Student: The target is a flavin reductase like domain-containing protein from Pseudomonadota, with this sequence: MSRELRNALSCFATGVTVITARHDDQDFGLTCSSFNSVSLDPAIVLWSINRTSTSKSPILESGGYTVSVLAVEHSELAMKFCRDSHDERFNGVAIERAPSGRAIIEGAVAWFDCDLNGVIAAGDHDILLGKVTEFSSQQDSAGLVFERSRFGRVGEVA

The starting minibinder is: MEKKKLTREELRKFIIKQFKQMARENGMPGLYALADPEITTEEAIDNFKYWFGEEEFEKYEII

Tutor: Every structure and binding outcome here is a prediction from modelled complexes, not a measurement.

Student: What does L31Q do to the binder?

Tutor: The modelled interface holds level, so the starting design remains the running best. Leu31, in the binder's second helix, only grazes the target's Cys82 and Phe146, as does glutamine. Binder Asn26 loses hydrogen bonds to the target backbone, with no evident net cost.

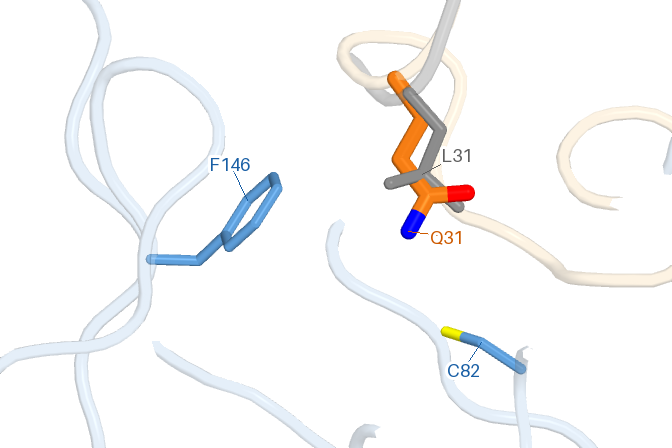
L31Q near Cys82 and Phe146, with the old side chain gray, the new one orange and target residues blue. Only one of the repeated predictions is pictured each time, with dashes for its possible hydrogen bonds; only those that persist from model to model count as bonds in the text.

Student: And E25F+L31Q+A33E+F52M?

Tutor: That variant is predicted to bind more weakly, and it has no reliable placement on the target. Binder Glu25 originally hydrogen-bonds to the target's Ser53 and Thr54, which a phenylalanine side chain cannot do. That is a plausible cause, but Ala33 and Phe52, which lay against target Arg6 and Arg83 respectively, also change.

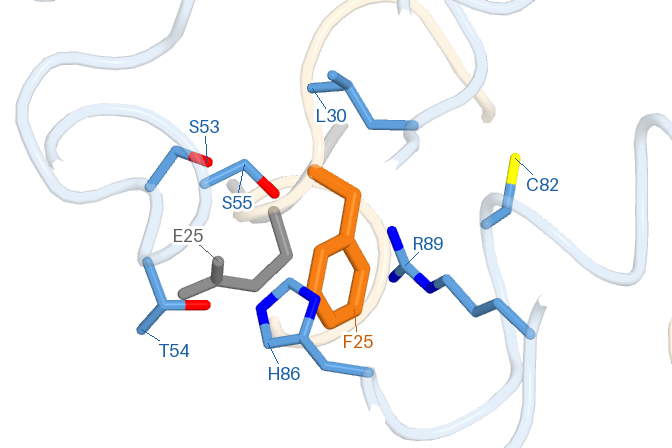
E25F among target Ser53, Thr54, His86 and Arg89.

Student: How about R12K+M22I+E38D+W51F?

Tutor: It is about equal by the score and is not kept. Binder positions 12 and 38 have little or no target contact. Ile22 retains the target's Cys82 but loses Arg83, while Phe51 loses Cys82 but still rests against Met79, Phe146 and Phe151. A smaller aromatic ring seems adequate for this greasy patch.

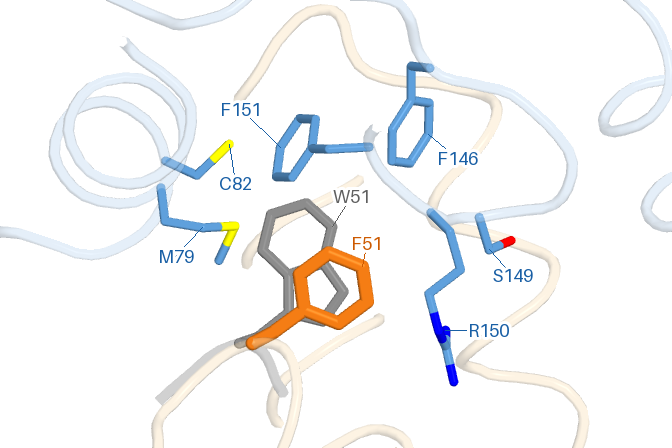
W51F beside target Met79, Cys82, Phe146 and Phe151.

Student: What happens with N26Y+Y32N?

Tutor: Predicted binding hardly moves, so the running best stands. Binder Asn26 hydrogen-bonded to the backbone of target Thr31 and Cys82; tyrosine instead presses against those residues, Ser33 and Phe146. At binder position 32, asparagine loses the tyrosine's bond to target Asn50. The added packing may offset the lost bonds.

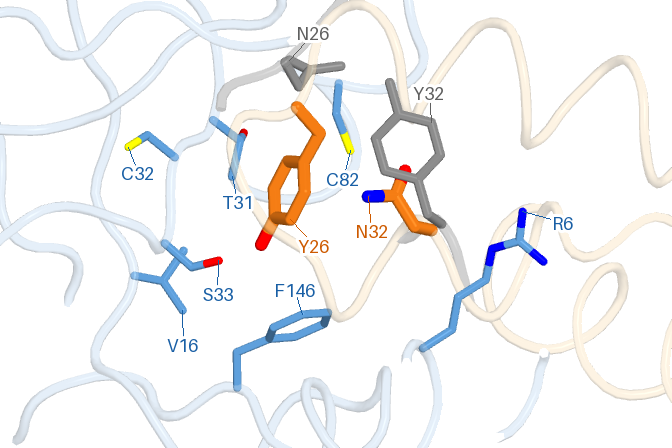
N26Y and Y32N with target Arg6, Thr31, Ser33, Cys82 and Phe146.

Student: What about E25Y+N26V+D36Y+W51M?

Tutor: The modelled interface deteriorates sharply, leaving no trustworthy arrangement to inspect. The binder gives up the polar groups of Glu25 and Asn26, the salt bridge from Asp36 to target Arg3, and the ring of Trp51. Their separate costs cannot be told apart.

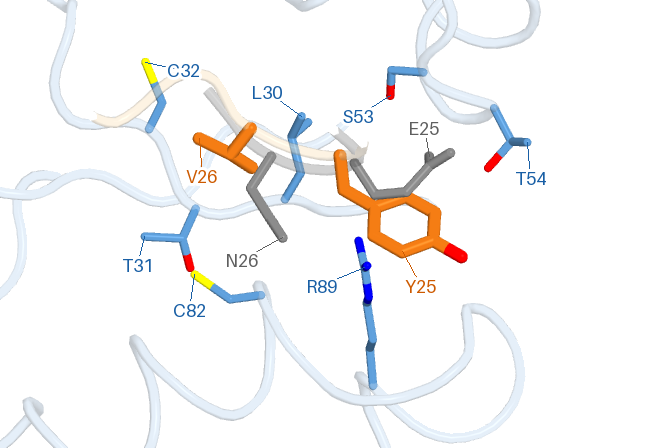
E25Y and N26V near target Thr31, Ser53, Thr54 and Cys82.

Student: And N26Y+D36E+P37F+Y50H?

Tutor: This one is far inferior by the score, and its position on the target is uncertain. N26Y was tolerated earlier, so suspicion falls on the other mutations or the combination. Binder Tyr50 lay against target Met79 and Arg150 and hydrogen-bonded to the backbone of Phe151, which the shorter histidine may not reach. Replacing Pro37 could also reshape the binder's loop.

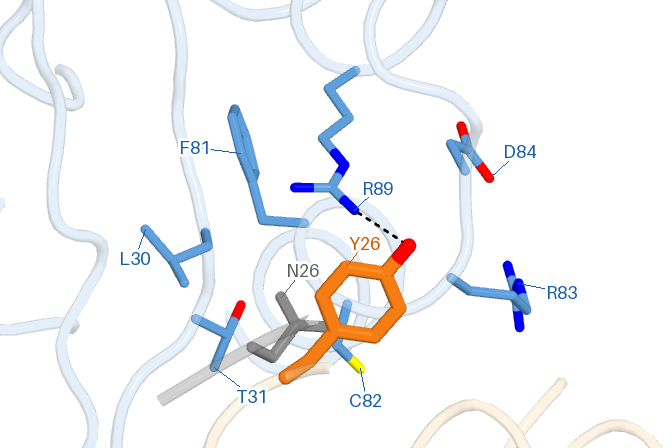
N26Y near target Thr31, Cys82 and Arg89.

Student: What does G27S do?

Tutor: It is predicted to bind much more tightly and becomes the running best. Binder Gly27, in the loop after the first helix, already made backbone hydrogen bonds with target Thr31, Ser33 and Ser34. Serine keeps these, nestles against Cys32 and Trp47, and hydrogen-bonds to Ser34 and the backbone of Ser48. A small hydroxyl-bearing side chain apparently fills a polar gap that glycine left empty. Binder Tyr32 also trades target Asn50 for Arg6, Leu9 and His125.

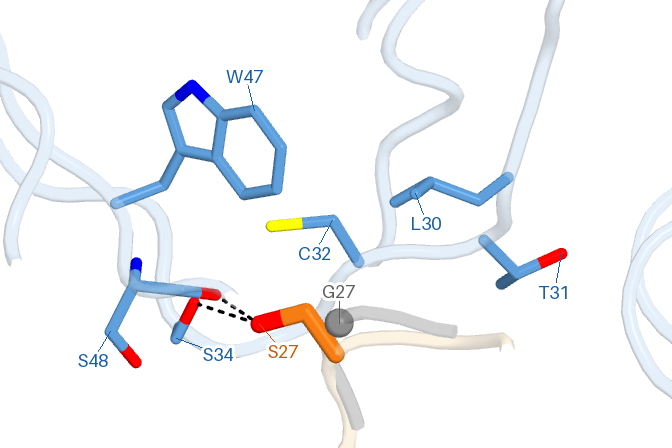
G27S among target Thr31, Cys32, Ser34, Trp47 and Ser48.

Student: What comes of adding Y32W+D36S?

Tutor: The modelled interface improves, and both mutations join the running best. Binder Trp32 keeps the contacts with target Arg6 and Leu9, and lies against His125 where tyrosine made a hydrogen bond. Ser36 gives up the salt bridge to target Arg3, while binder Ala35 gains a backbone bond to Arg6. The broader ring may help, though neither mutation is tested alone.

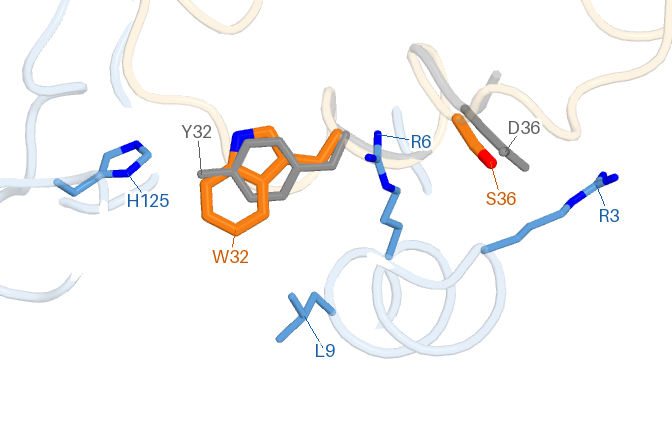
Y32W and D36S with target Arg3, Arg6, Leu9 and His125.

Student: And W32E?

Tutor: Predicted binding weakens, so tryptophan stays. Glutamate still touches the target's Arg6 but loses the backbone bond to it, along with the packing against Leu9 and His125. Covering that surface seems to matter more than offering arginine an opposite charge.

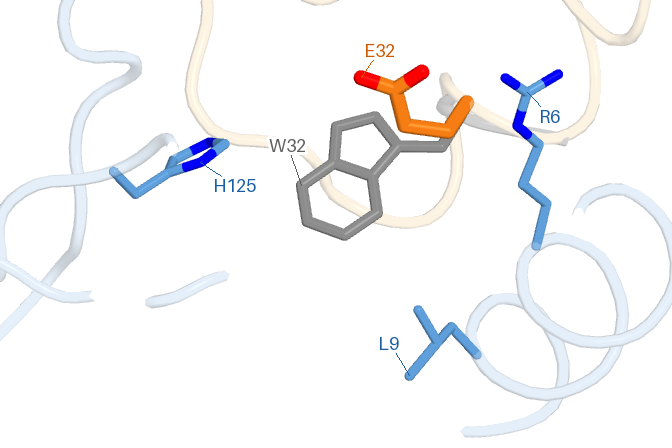
W32E beside target Arg6, Leu9 and His125.

Student: How does A33I fare?

Tutor: It is level by the score and is not adopted. Binder Ala33 touched only the target's Arg6, whereas isoleucine also reaches Arg3 and Asn7. There is room for it, but the extra contact brings no apparent benefit.

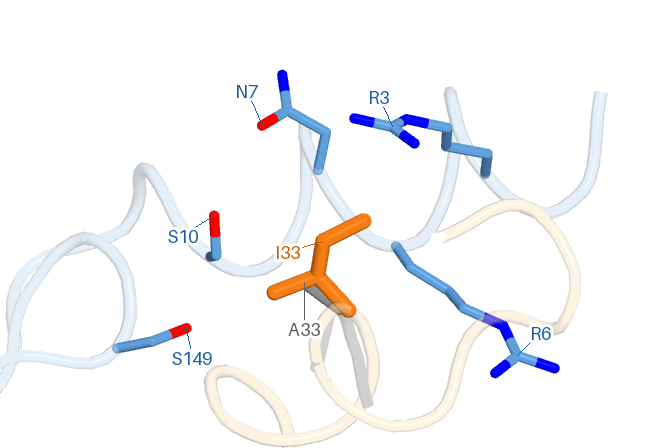
A33I near target Arg3, Arg6 and Asn7.

Student: What about E25T+Y50F?

Tutor: The variant is predicted to bind far more weakly. In the running best, binder Glu25 hydrogen-bonds to target Ser53, Thr54 and His86; threonine abandons these and bonds to Arg89 and the backbone of Cys82. Binder Phe50, lacking a hydroxyl, loses the bond to the backbone of target Phe151, as well as the contact with Arg150. Either mutation could be costly.

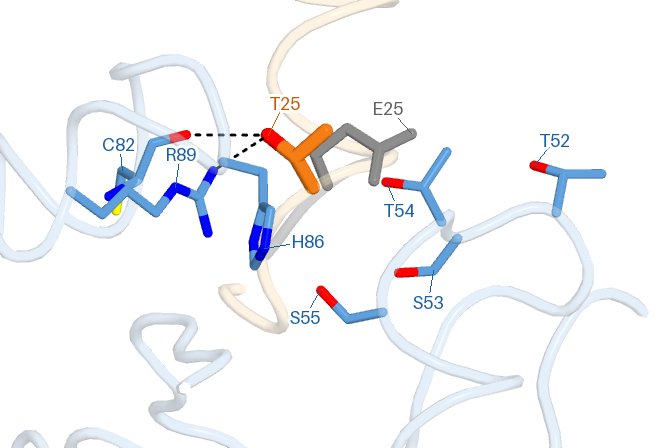
E25T among target Ser53, Thr54, Cys82, His86 and Arg89.

Student: And S27Y+P29N+W32H+A35N?

Tutor: Here the modelled interface deteriorates greatly. Binder Tyr27 loses serine's bonds to target Thr31, Ser34 and Ser48, probably because the ring is too large for that recess. Binder His32 no longer covers target Leu9 or His125. The new bonds from Asn29 to target Ser33 and from Asn35 to target Arg6 evidently do not compensate.

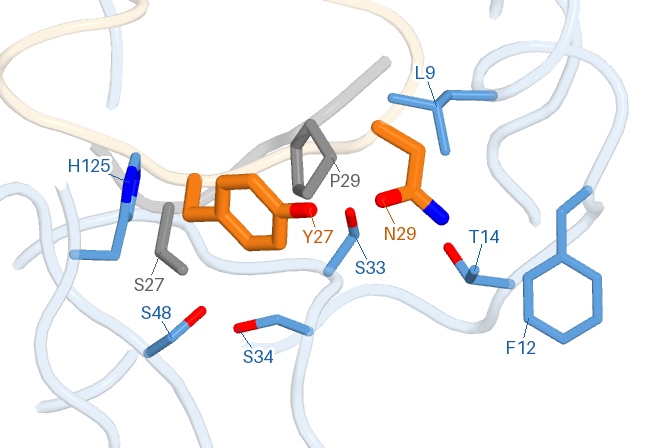
S27Y and P29N near target Ser33, Ser34, Ser48 and His125.

Student: What happens with E25A+S27H+S36A+N47Q?

Tutor: It is much inferior by the score, with no dependable model of how it docks. Binder Ser36 and Asn47 only brushed the target, so the likelier culprits are the removal of Glu25's carboxylate and the bulky ring replacing Ser27. That is an inference from the old contacts alone.

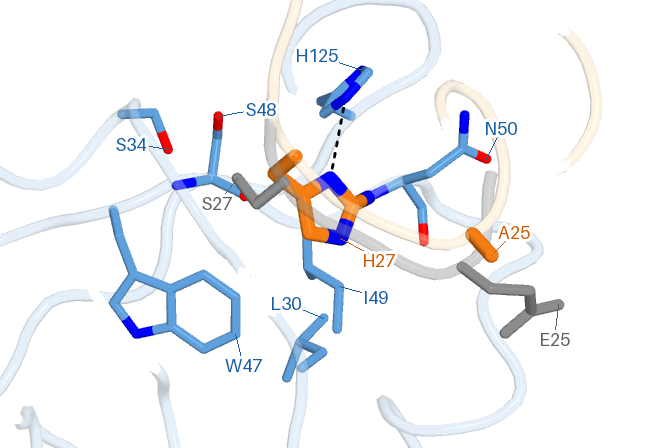
S27H and E25A, with target Ser34, Trp47, Ser48 and Asn50.

Student: And E25V by itself?

Tutor: The binder is predicted to bind more weakly. Valine makes backbone bonds to target Ser53 and Ser55 but loses glutamate's bonds to Thr54, His86 and Arg89, and binder Asn26 lets go of Arg89 too. This isolates position 25 and suggests that its polar surroundings favor a long hydrogen-bond acceptor, consistent with the earlier replacements.

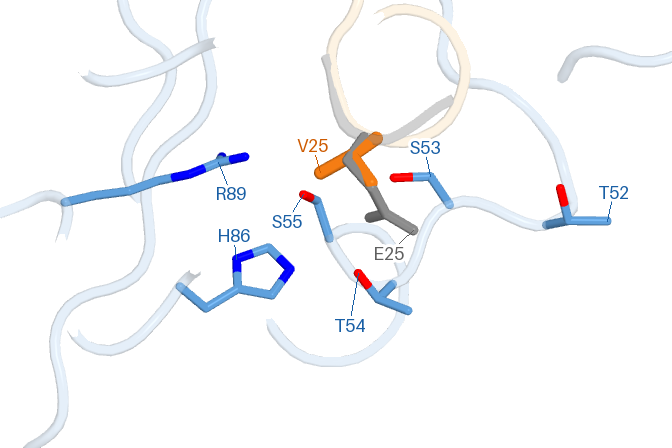
E25V among target Ser53, Thr54, Ser55, His86 and Arg89.

Student: What does R24H+M28R do?

Tutor: The modelled interface deteriorates badly. Binder His24 gains hydrogen bonds to target Asn50 and Thr52. Arg28 keeps most of methionine's neighbors, but puts a charge against the target's nonpolar Phe146 and Phe151, and binder Glu25 and Asn26 lose bonds nearby. Burying that charge may be the problem, although the pair is not separated.

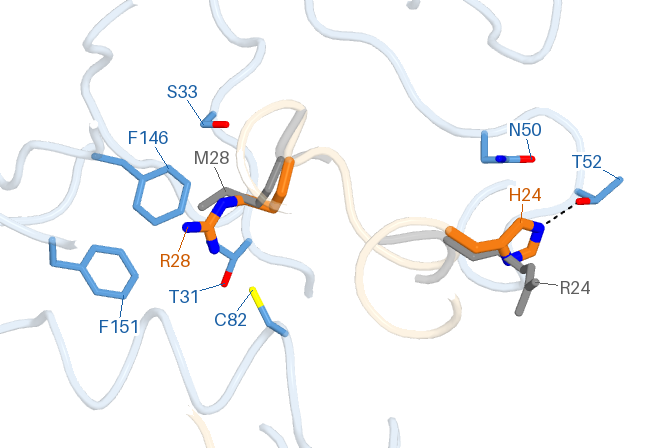
M28R and R24H with target Asn50, Thr52, Phe146 and Phe151.

Student: How about A33G?

Tutor: Predicted binding is essentially unchanged, and the running best stands. Glycine merely skims the target's Arg6 and Asn7, where alanine rested on Arg6. Since isoleucine was also neutral, size seems to matter little at binder position 33.

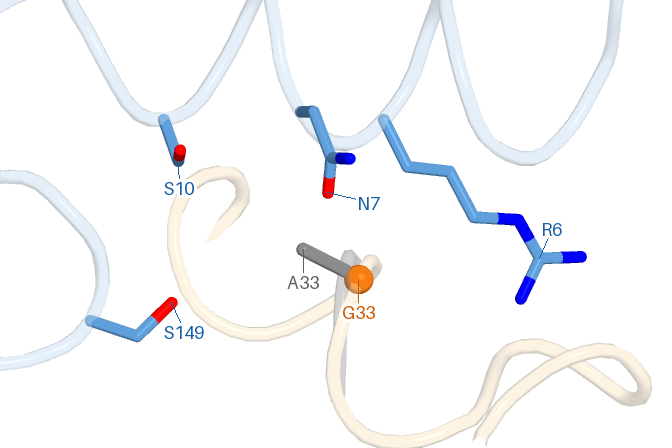
A33G near target Arg6 and Asn7.

Student: And G30S+E43I?

Tutor: That pair is far inferior by the score. Binder Ser30 keeps glycine's backbone bond to target Ser149 and adds contact with Ser10, while Ile43 loses the salt bridge to target Arg3. Binder Trp32 also slips off target Leu9 and His125. Crowding at position 30, the lost charge pair, or both could be responsible.

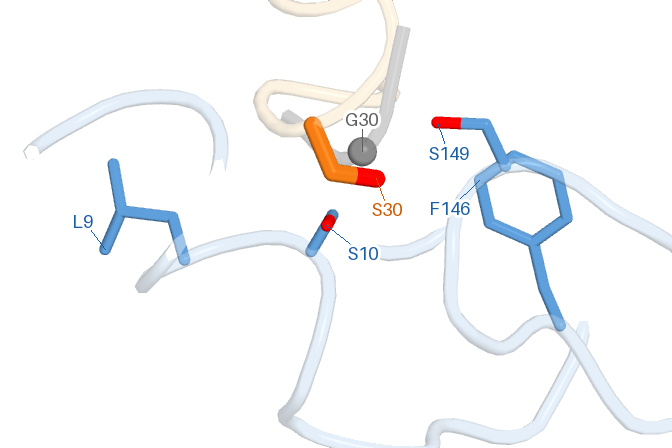
G30S among target Leu9, Ser10, Phe146 and Ser149.

Student: What about A33I+A35F+F48Y+W51F?

Tutor: It is predicted to bind more tightly and becomes the running best. Binder Ile33 again reaches target Arg3, Arg6 and Asn7, and Phe35 adds packing against Arg6. Tyr48 has no lasting target contact. Phe51 keeps only target Phe146 among tryptophan's partners, while binder Tyr50 now leans on Phe151. A33I alone was neutral, so the ring at position 35 is a plausible contributor, but the contacts do not settle it.

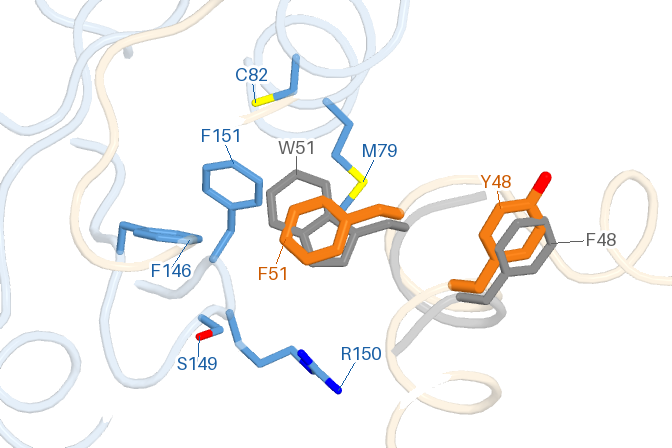
W51F and F48Y, with target Met79, Cys82, Phe146 and Phe151.

Student: Which design is best overall?

Tutor: That last variant, carrying G27S+Y32W+A33I+A35F+D36S+F48Y+W51F. It is predicted to bind much more tightly than the start, with a confidently modelled interface.

Its sequence is: MEKKKLTREELRKFIIKQFKQMARENSMPGLWILFSPEITTEEAIDNYKYFFGEEEFEKYEII

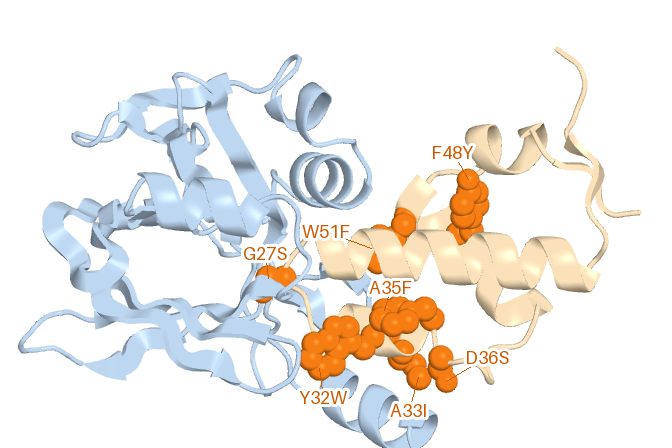
The final complex, with the target pale blue, the binder pale orange and side chains that differ from the start as orange spheres.

Student: So what does this target want from a binder?

Tutor: The predictions favor a closely fitted stretch at binder positions 25 to 28. Position 27 gives the clearest lesson: a small serine, bonding to target Ser34 and Ser48 while its backbone pairs with Thr31 and Ser33. Glutamate suits position 25, facing target Thr54 and His86. Asn26 bonds to the target backbone, though tyrosine was tolerated in one variant, and Met28 supplies an uncharged side chain against target Phe146 and Phe151.

Around that stretch, they favor aromatic rings: binder Trp32 over target Arg6, Leu9 and His125, Tyr50 with its hydroxyl toward the backbone of target Phe151, tryptophan or phenylalanine at 51, and possibly Phe35 against target Arg6. Position 33 is permissive, and the salt bridge from position 36 appears dispensable.

The predictions argue against valine at 25 and glutamate at 32. Less certainly, because these came in combinations, they discourage rings at 25 or 27, a charge at 28, and replacing Gly30, Glu43 or Tyr50.